Tuning a nanobody against human calsequestrin-2

The target is human calsequestrin-2: LNFPTYDGKDRVVSLSEKNFKQVLKKYDLLCLYYHEPVSSDKVTQKQFQLKEIVLELVAQVLEHKAIGFVMVDAKKEAKLAKKLGFDEEGSLYILKGDRTIEFDGEFAADVLVEFLLDLIEDPVEIISSKLEVQAFERIEDYIKLIGFFKSEDSEYYKAFEEAAEHFQPYIKFFATFDKGVAKKLSLKMNEVDFYEPFMDEPIAIPNKPYTEEELVEFVKEHQRPTLRRLRPEEMFETWEDDLNGIHIVAFAEKSDPDGYEFLEILKQVARDNTDNPDLSILWIDPDDFPLLVAYWEKTFKIDLFRPQIGVVNVTDADSVWMEIPDDDDLPTAEELEDWIEDVLSGKIN

The starting nanobody, numbered sequentially along its chain, is: QVQLQESGGGLVQAGGSLRLSCTTSGFKFSRYAMSWFRQAPGEEREFVGAISWSGGSTDYADSVKGRFTISRDNAKNTFYLQMNSLKTEDTAVYYCAASKLRYFDYTPSEYDYWGQGTQVTVSS

Predicted complex (target, then binder):
């Protein structure tokens, strides 16, 4: 996305007890910054000003959409925050219909614009042609679900759509009502397939037909793939989801030939080890995080734009990185598996 | 079909305790703020207390603050009122209420769904 220069127009509304009902009724989707009190402390004041500018820019870019942008002062409007159920100062909340979604990603204009654009879409994308099937099949780096239903009026489609709302925009939900599409995807009526990232075959979710609760429970139980991409829009939530106090982290720049090849090797390792519940490799493309490159290079003492794999301790951020020689040879899948085994067994800390 | 059903009411001596429950079905309980209201004979329904959709925020009428505690269990679709140090003026029919609004309010007209009520009688 090409971002314009901020034009200086104030589009972000300060909410109060007096105006919040009118504002909430005006918009189906509301981006709300529940901010710390604005004090004379220069660090806090600067942090607020930076986030305010991000919100104003996002509001400018999205001004032709039916999206409201608001903020709530945690001190001045403590009673309003209480009514709305906000309990963490400094958080960004997205109010969509009757849902409240806590945004747990990078507070950056491009991240927020894409996140909000994904939220204004229908939670389920309908597939009705061969071309759309091919586009669905090319998505390999997201968790995705696809189901076959009689129509939009089916109680089973409605349950599926409600489950999709729970995970929007992080998990991709697709549906078809077309028998030809269903045949091409080997879907039976009311069947839902679950696609783990980078795997050859989906999992048919057992015990069809499903309630919303059954679908939500299944997806929650399968949210930690063997290989997953770190995404700016959920980076903090993903980082909190460690295994036994560690993350196995792999840097692979997809646009670079060596990074692309390393990612292909990581995919093979993941496919061969998808039955290991103790393994989840977190793939980071440094091109997704231009603002964090310098911080990570300093913290981990590595070059993020070369293939890297390491283990990071979530408590103290200590890390150990596999030595990858400076010649043309990337690790083989077997060498990666051996290294991973040493990490999981505790031989490498 | 939305259903709210109160239970746990009864007769108790002043200074005693009761715990009311509101079991819900037919709607996505975790998305709703929930409130307790009460109505003494010949009076209008009055706000007792409320809890946010997440359970992270509560508010209480001045007359019950410090004596009553509201909680929710989203896994069980159940909303609770713990009443301690009961007084004779707490005698009323107690109602649970839910609103489609993402916020709680103090006014009964802001609530779409109501239980049938449970009687609490506090004797001296």
């Amino acid at each position: 996305l090409n971002f314009p220069t901020y034009d200086g127009k104030d589009r972000v509304v300060s909410l109060s007890e007096k105006n919040f009902k009118q504002v909430l009724k005006k918009y189906d989707l509301l981006c709300l910054y529940y901010h710390e009190p604005v004090s004379s402390d220069k660090v806090t004041q600067k942090q607020f000003q930076l986030k305010e500018i991000v919100l104003e820019l996002v509001a400018q870019v999205l001004e032709h959409k039916a999206i409201g942008f608001v903020m709530v002062d945690a001190k001045k409007e403590a009673k309003l925050a209480k009514k709305l159920g906000f309990d963490e100062e400094g958080s960004l909340y997205i109010l969509k219909g009757d849902r409240t979604i806590e945004f747990d990603g990078e507070f950056a204009a491009d991240v927020l614009v894409e996140f909000l654009l994904d939220l204004i879409e229908d939670p389920v994308e309908i597939i009705s042609s061969k071309l759309e099937v091919q586009a669905f099949e090319r998505i390999e780096d997201y968790i995705k679900l696809i189901g076959f239903f009689k129509s939009e009026d089916s109680e089973y489609y409605k349950a599926f759509e409600e489950a999709a709302e729970h995970f929007q925009p992080y998990i991709k939900f697709f549906a078809t009502f077309d028998k030809g599409v269903a045949k091409k995807l080997s879907l039976k009526m009311n069947e839902v397939d679950f696609y783990e990232p980078f795997m050859d075959e989906p999992i048919a979710i057992p015990n069809k037909p499903y309630t919303e609760e059954e679908l939500v429970e299944f997806v929650k139980e399968h949210q930690r793939p063997t290989l997953r991409r770190l995404r700016p829009e959920e980076m903090f939530e993903t980082w909190e989801d460690d295994l036994n106090g560690i993350h196995i982290v792999a840097f692979a720049e997809k646009s670079d030939p060596d990074g692309y090849e390393f990612l292909e090797i990581l995919k093979q390792v993941a496919r061969d080890n998808t039955d290991n519940p103790d393994l989840s490799i977190l793939w980071i493309d440094p091109d997704d995080f231009p603002l964090l490159v310098a911080y990570w290079e300093k913290t981990f003492k590595i070059d993020l734009f070369r293939p890297q794999i390491g283990v990071v301790n979530v408590t103290d951020a200590d890390s150990v990185w596999m030595e990858i020689p400076d010649d043309d040879d990337l690790p083989t899948a077997e060498e990666l598996e051996d290294w991973i085994e040493d990490v999981l067994s505790g031989k490498i800390n | 079909q939305v259903q709210l059903q109160e239970s746990g009411g009864g007769l108790v001596q002043a200074g005693g305790s009761l715990r009311l429950s509101c079991t819900t079905s037919g709607f996505k309980f975790s998305r709703y703020a929930m409130s307790w209201f009460r109505q003494a004979p010949g009076e209008e329904r009055e706000f007792v207390g409320a809890i946010s959709w997440s359970g992270g925020s509560t508010d209480y009428a001045d007359s019950v603050k410090g004596r009553f505690t509201i909680s929710r269990d989203n896994a069980k679709n159940t909303f609770y009122l713990q009443m301690n140090s009961l007084k004779t003026e707490d005698t009323a029919v107690y109602y649970c209420a839910a609103s489609k609004l993402r916020y709680f309010d103090y006014t009964p007209s802001e609530y779409d769904y109501w239980g049938q009520g449970t009687q609490v009688t506090v004797s001296s």

Every structure and outcome here comes from a computer prediction, not from a measurement.

The first design swaps in A33T, M34F and L101Y, and the predicted outcome for engagement of the target is a loss. None of the original residues, in the nanobody's CDR1 and CDR3 loops, holds a steady contact with the target, yet the altered binder cannot be placed with confidence. The larger side chains may disturb how the loops sit. The starting sequence stays.

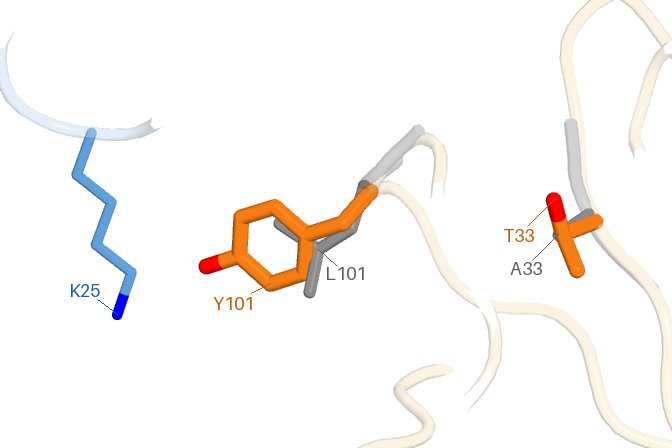
L101Y and A33T near target K25, with old side chains in gray, new ones in orange and the target in blue. Only one of the repeated predictions is pictured each time, with dashes for its possible hydrogen bonds; the text follows the consensus of the predictions, so the two can differ.

For M34F with K100R, the model reports greatly impaired binding. Neither original residue grips the target, and again no reliable complex emerges. Arginine keeps lysine's positive charge, so size or shape may be the trouble, but the two swaps cannot be judged separately. Both are dropped.

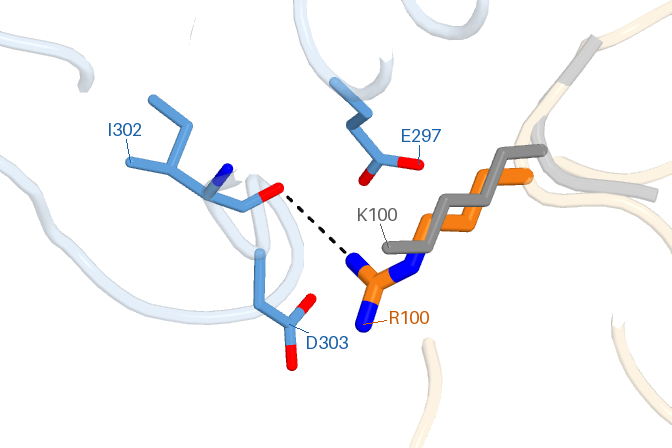
K100R, with the old binder laid onto the new pose beside target E297, I302 and D303.

The computed effect of W53H with F104W is strongly unfavorable for binding. Binder W53 hydrogen bonds to the backbone of target L84 and rests against T100, while binder F104 lies along target K82 and K83 and shares a backbone hydrogen bond with K83. With a smaller ring at 53 and a larger one at 104, the pose becomes uncertain, suggesting that at least one site needs a particular ring shape. Neither swap is kept.

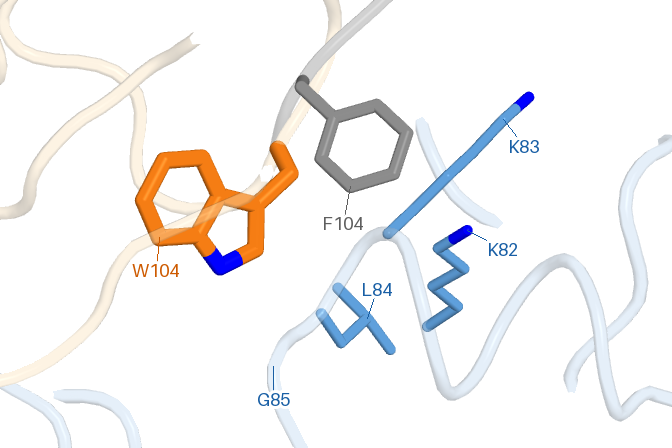
F104W beside target K82, K83, L84 and G85.

M34F with L101Y probably improves binding, according to the model. Neither position touches the target steadily before or after, so the effect seems indirect. Binder D105 gains a salt bridge to target K83, while binder K28 loses one to target E162. This becomes the best design so far. It differs from the first design only in keeping A33, which points to threonine there as the earlier problem.

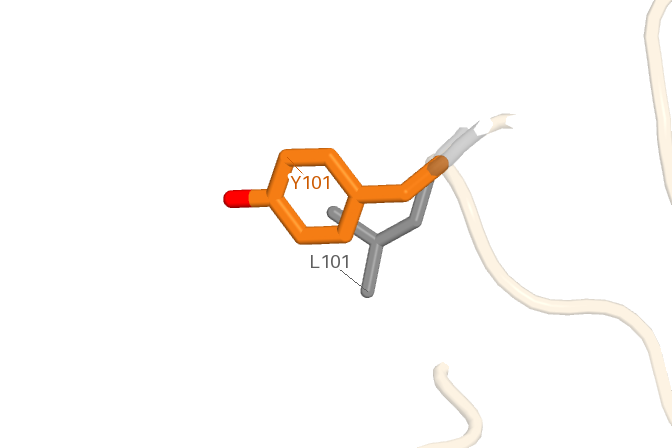
L101Y, with no target residue close enough to draw.

Next come F29L, A98K and Y111F, and their predicted consequence for complex formation is a slight loss. All three positions stay off the interface. Binder R31 gains a salt bridge to target E165 and binder Y32 settles against target D98, but binder R102 loses its hydrogen bond to target T100. That trade does not clearly explain the dip, and the swaps are set aside.

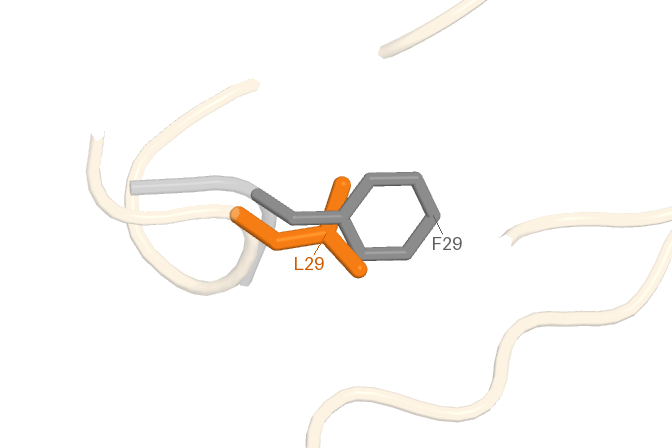
F29L, with no target residue in drawing range.

The outcome of K28R alone is a loss in predicted engagement. The binder's lysine forms a salt bridge with target E212, whereas arginine pairs with target D98 and E165. The charge is the same, but the longer, broader side chain finds different partners, apparently in a less useful arrangement here. K28 stays.

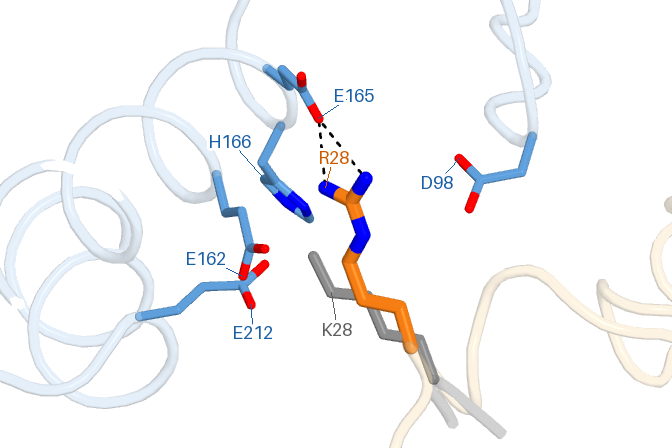
K28R among target D98, E162, E165, H166 and E212.

For F29L with A98R, the model reports improved binding. Neither the old nor the new residues make steady target contacts, so the interface offers no explanation. A smaller hydrophobic residue in CDR1 and a long, charged one at the base of CDR3 might change how the loops are supported. Both join the best design so far.

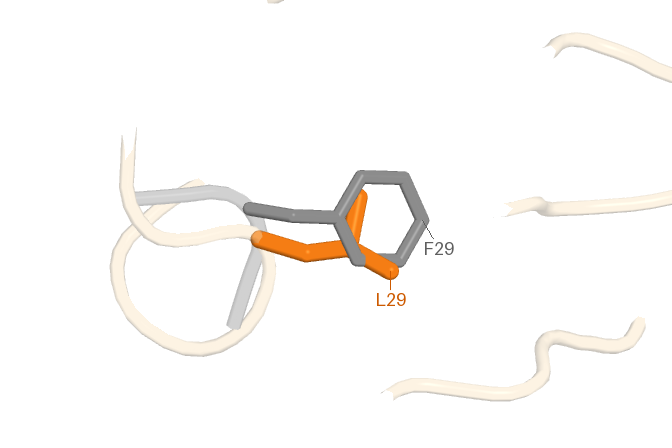
F29L, with no part of the target near enough to show.

The computed effect of G56H with F104Q is strongly unfavorable for binding. Binder G56 only grazes target D87, while binder F104 lies against target K82 and K83. After the swaps, the model cannot settle on a pose. Glutamine may be a poor substitute for a flat ring against the lysines' hydrocarbon stems, though histidine could also crowd position 56. Both are discarded.

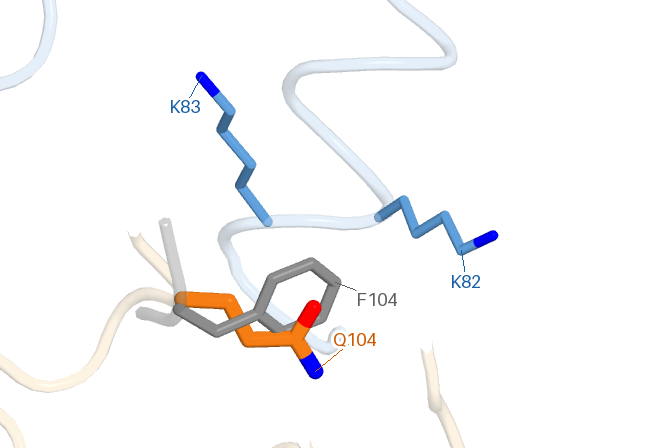
F104Q beside target K82 and K83.

S30D with R98A is expected to impair binding slightly. This design adds a negative charge to CDR1 and returns position 98 to its original alanine. Neither site has a lasting target contact in either form, so the contacts leave the small decline unexplained. The best design so far is unchanged.

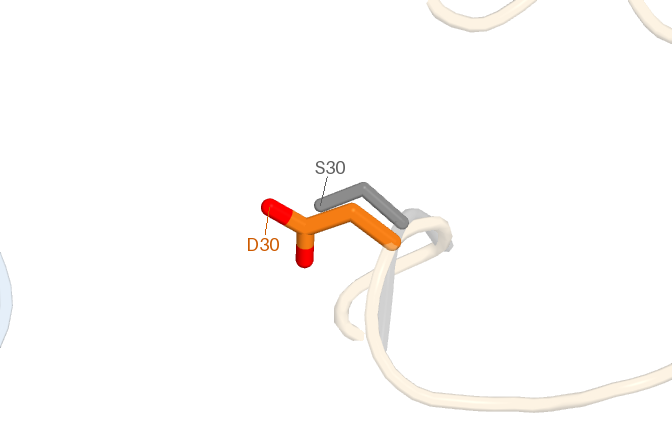
S30D, with no target residue close enough to draw.

Pairing S30D with R98T brings a predicted gain in complex formation. Both positions remain off the interface, but contacts shift elsewhere. Binder K28 regains target E162 and binder Y32 rests on target D98, while binder S57, Y101 and D105 lose contacts with target K82, K25 and K83, respectively. Only position 98 differs from the previous design, so threonine suits this background better than alanine, perhaps by bracing CDR3. Both swaps are carried forward.

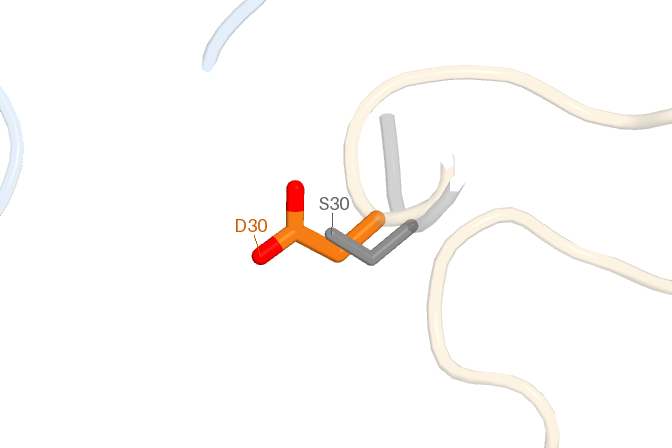
S30D, with the target out of drawing range.

The outcome of T58E with Y103T is a large loss in predicted engagement. Binder position 58 just brushes target K82 either way. Binder Y103, however, nestles among target F20, K21, L24, K83 and L84, and the shorter threonine no longer reaches K21 or L24. The backbone bond from binder F104 to target K83 also goes, as does the bridge from binder K28 to target E162. Underfilling this partly hydrophobic patch is the likeliest cause, although Y103T is not tested alone. Neither swap stays.

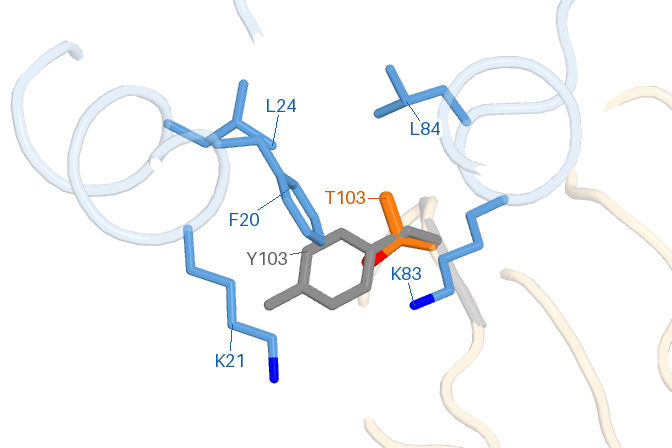
Y103T among target F20, K21, L24, K83 and L84.

For G56S, S57T and Y101W, the model reports essentially unaltered binding. Serine turns glycine's glancing contact with target D87 into a hydrogen bond. Threonine keeps the contact with target G85 and adds both packing and a backbone hydrogen bond at target K82. Binder position 101 has no steady partner either way. Binder D105 regains target K83 while binder K28 loses target E162, so gains and losses may cancel. The swaps are not adopted.

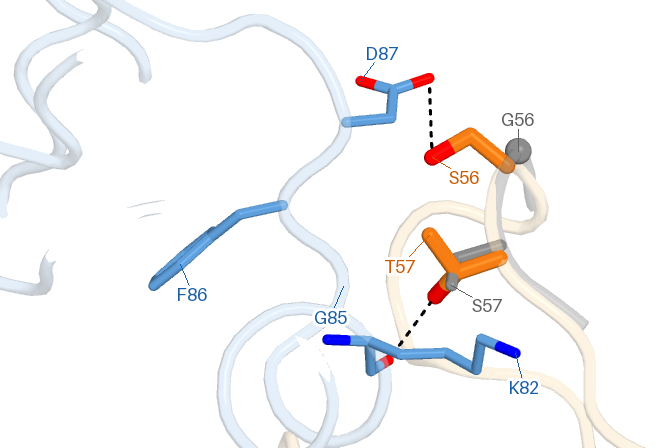
S57T and G56S beside target K82, G85, F86 and D87.

The computed effect of K28R, G56S and S57T is about neutral for binding. The CDR2 swaps again hydrogen bond to target D87 and K82. This time binder R28 keeps the salt bridge to target E212 and trades E162 for a hydrogen bond and packing with H166. Extra hydrogen bonds may earn little when the same groups could bond to water instead. The best design so far stands.

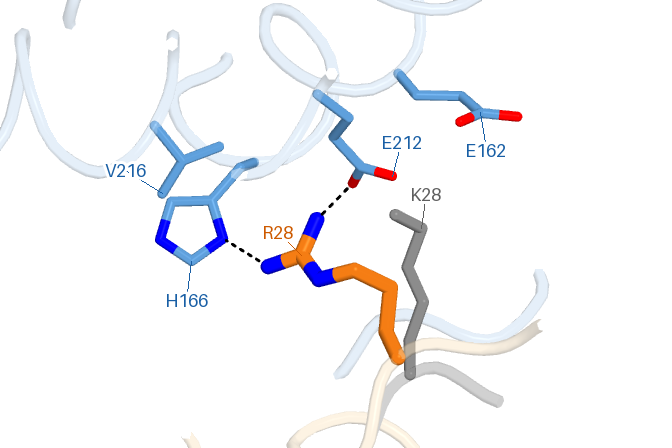
K28R among target E162, H166, E212 and V216.

T98K, S99A and K100R probably improve binding slightly, in the model's estimate. This stretch at the start of CDR3 has no steady target contact before or after. Binder D105 recovers its salt bridge to target K83 and binder K28 lets go of target E162, possibly through a small shift of the loops. All three swaps are kept. K100R, earlier part of a large loss, is evidently tolerated in this setting.

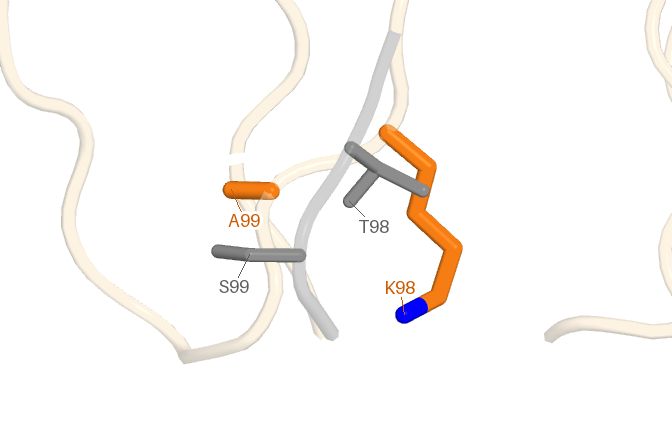
T98K and S99A, with no target residue near enough to show.

The predicted consequence of F27Y with A99S for complex formation is a loss. Each swap adds a hydroxyl group at a position that stays off the interface. Salt bridges appear from binder K28 to target E213 and from binder R31 to target E212, which does not explain the decline. One added hydroxyl may fit poorly within the nanobody itself. Both swaps are dropped.

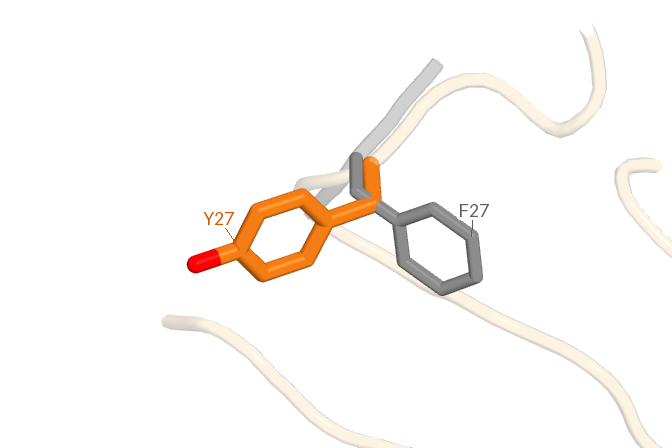
F27Y, with no target residue in drawing range.

The outcome of F104D, Y106Q and E110Q is a large loss in predicted engagement. All three original residues face target lysines: F104 lies on K82 and K83, Y106 lies on K79 and K83, and E110 forms a salt bridge with K21. Without them, no trustworthy pose is found. Aspartate might seem a natural partner for lysines, but it apparently cannot make up for the missing rings and salt bridge. None of the swaps is kept.

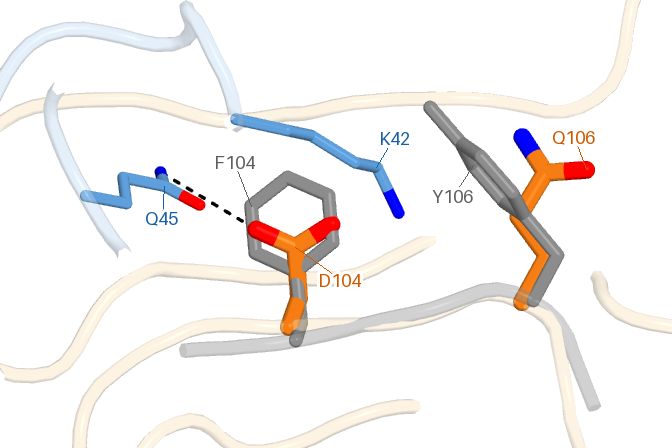
F104D and Y106Q, with the old binder laid onto the new pose beside target K42 and Q45.

For A99S with S109Y, the model reports roughly unchanged binding. Neither position holds on to the target, even with the much larger tyrosine, though binder K28 regains its bridge to target E162. Tolerance of A99S here hints that F27Y drove the loss when those two were paired. The best design so far is retained.

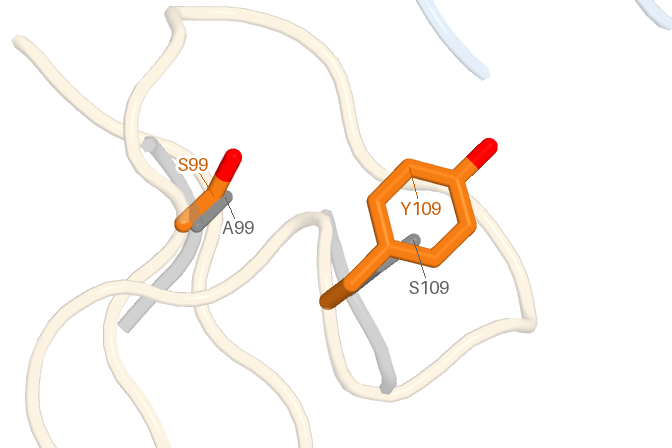
A99S and S109Y, with no target residue close enough to draw.

The computed effect of G56D, S57T and A99S is close to neutral for binding. Where glycine only skimmed target D87, binder D56 presses against it, bringing like charges together. Binder T57 keeps serine's hydrogen bond to the backbone of target K82 and adds packing on K82 and G85. Binder position 99 stays out of contact, and binder R31 gains a bridge to target E165. These additions may offset the repulsion, and the swaps are left out.

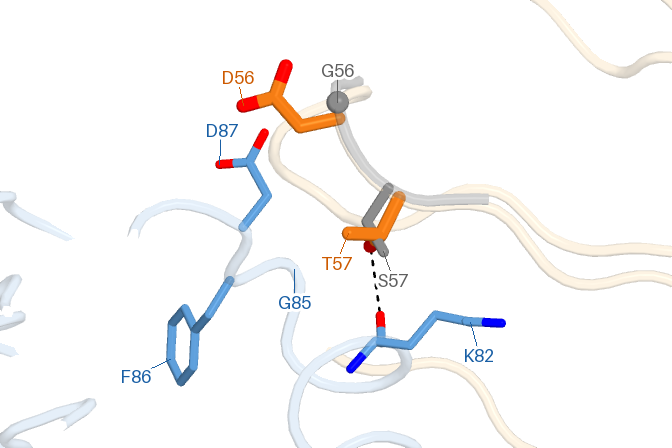
S57T and G56D beside target K82, G85, F86 and D87.

The best design overall carries F29L, S30D, M34F, A98K, S99A, K100R and L101Y. Its modelled interface is confident, and it is predicted to bind far better than the starting nanobody.

Its sequence is: QVQLQESGGGLVQAGGSLRLSCTTSGFKLDRYAFSWFRQAPGEEREFVGAISWSGGSTDYADSVKGRFTISRDNAKNTFYLQMNSLKTEDTAVYYCAKARYRYFDYTPSEYDYWGQGTQVTVSS

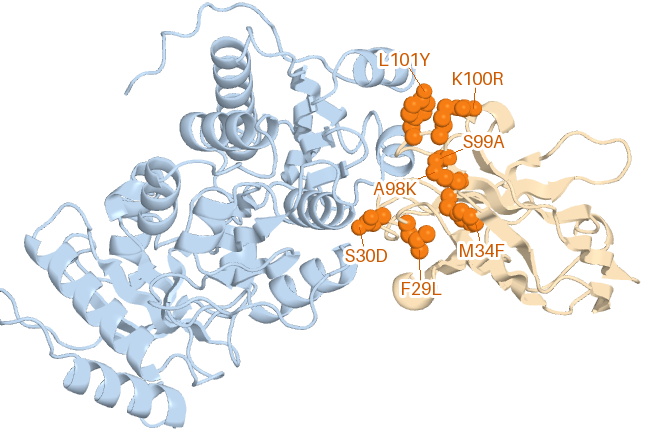
The final complex, with the target in pale blue, the binder in pale orange and side chains that differ from the start as orange spheres.

For this target, the predictions favor a CDR3 that meets a lysine-rich helical surface with aromatic rings and nearby acids. Binder Y103 fills the patch around target F20, L24 and L84, while binder F104 and Y106 cover target K79, K82 and K83. Binder D105 and E110 both pair with target K21, and D105 also reaches K83. Beside them, binder R102 lies against target L95 and D98 and bonds to the backbone of G97.

In CDR2, the favored residues are a large aromatic at W53 and small polar ones at S54 and S57, which bond to the target backbone at L84, G85 and K82, respectively. CDR1 meets acidic partners, with binder K28 bridging to target E212 and binder R31 and Y32 engaging target D98. Lysine is the safer choice at 28.

The predictions argue against threonine at 33 and against disturbing the interface aromatics, since every design that replaces Y103 or F104 fares far worse, though always alongside other swaps. Extra contacts from positions 56 and 57 bring no clear benefit. What they favor is keeping the contact residues intact and tuning the supporting positions, 29, 30, 34 and 98 to 101, in combination.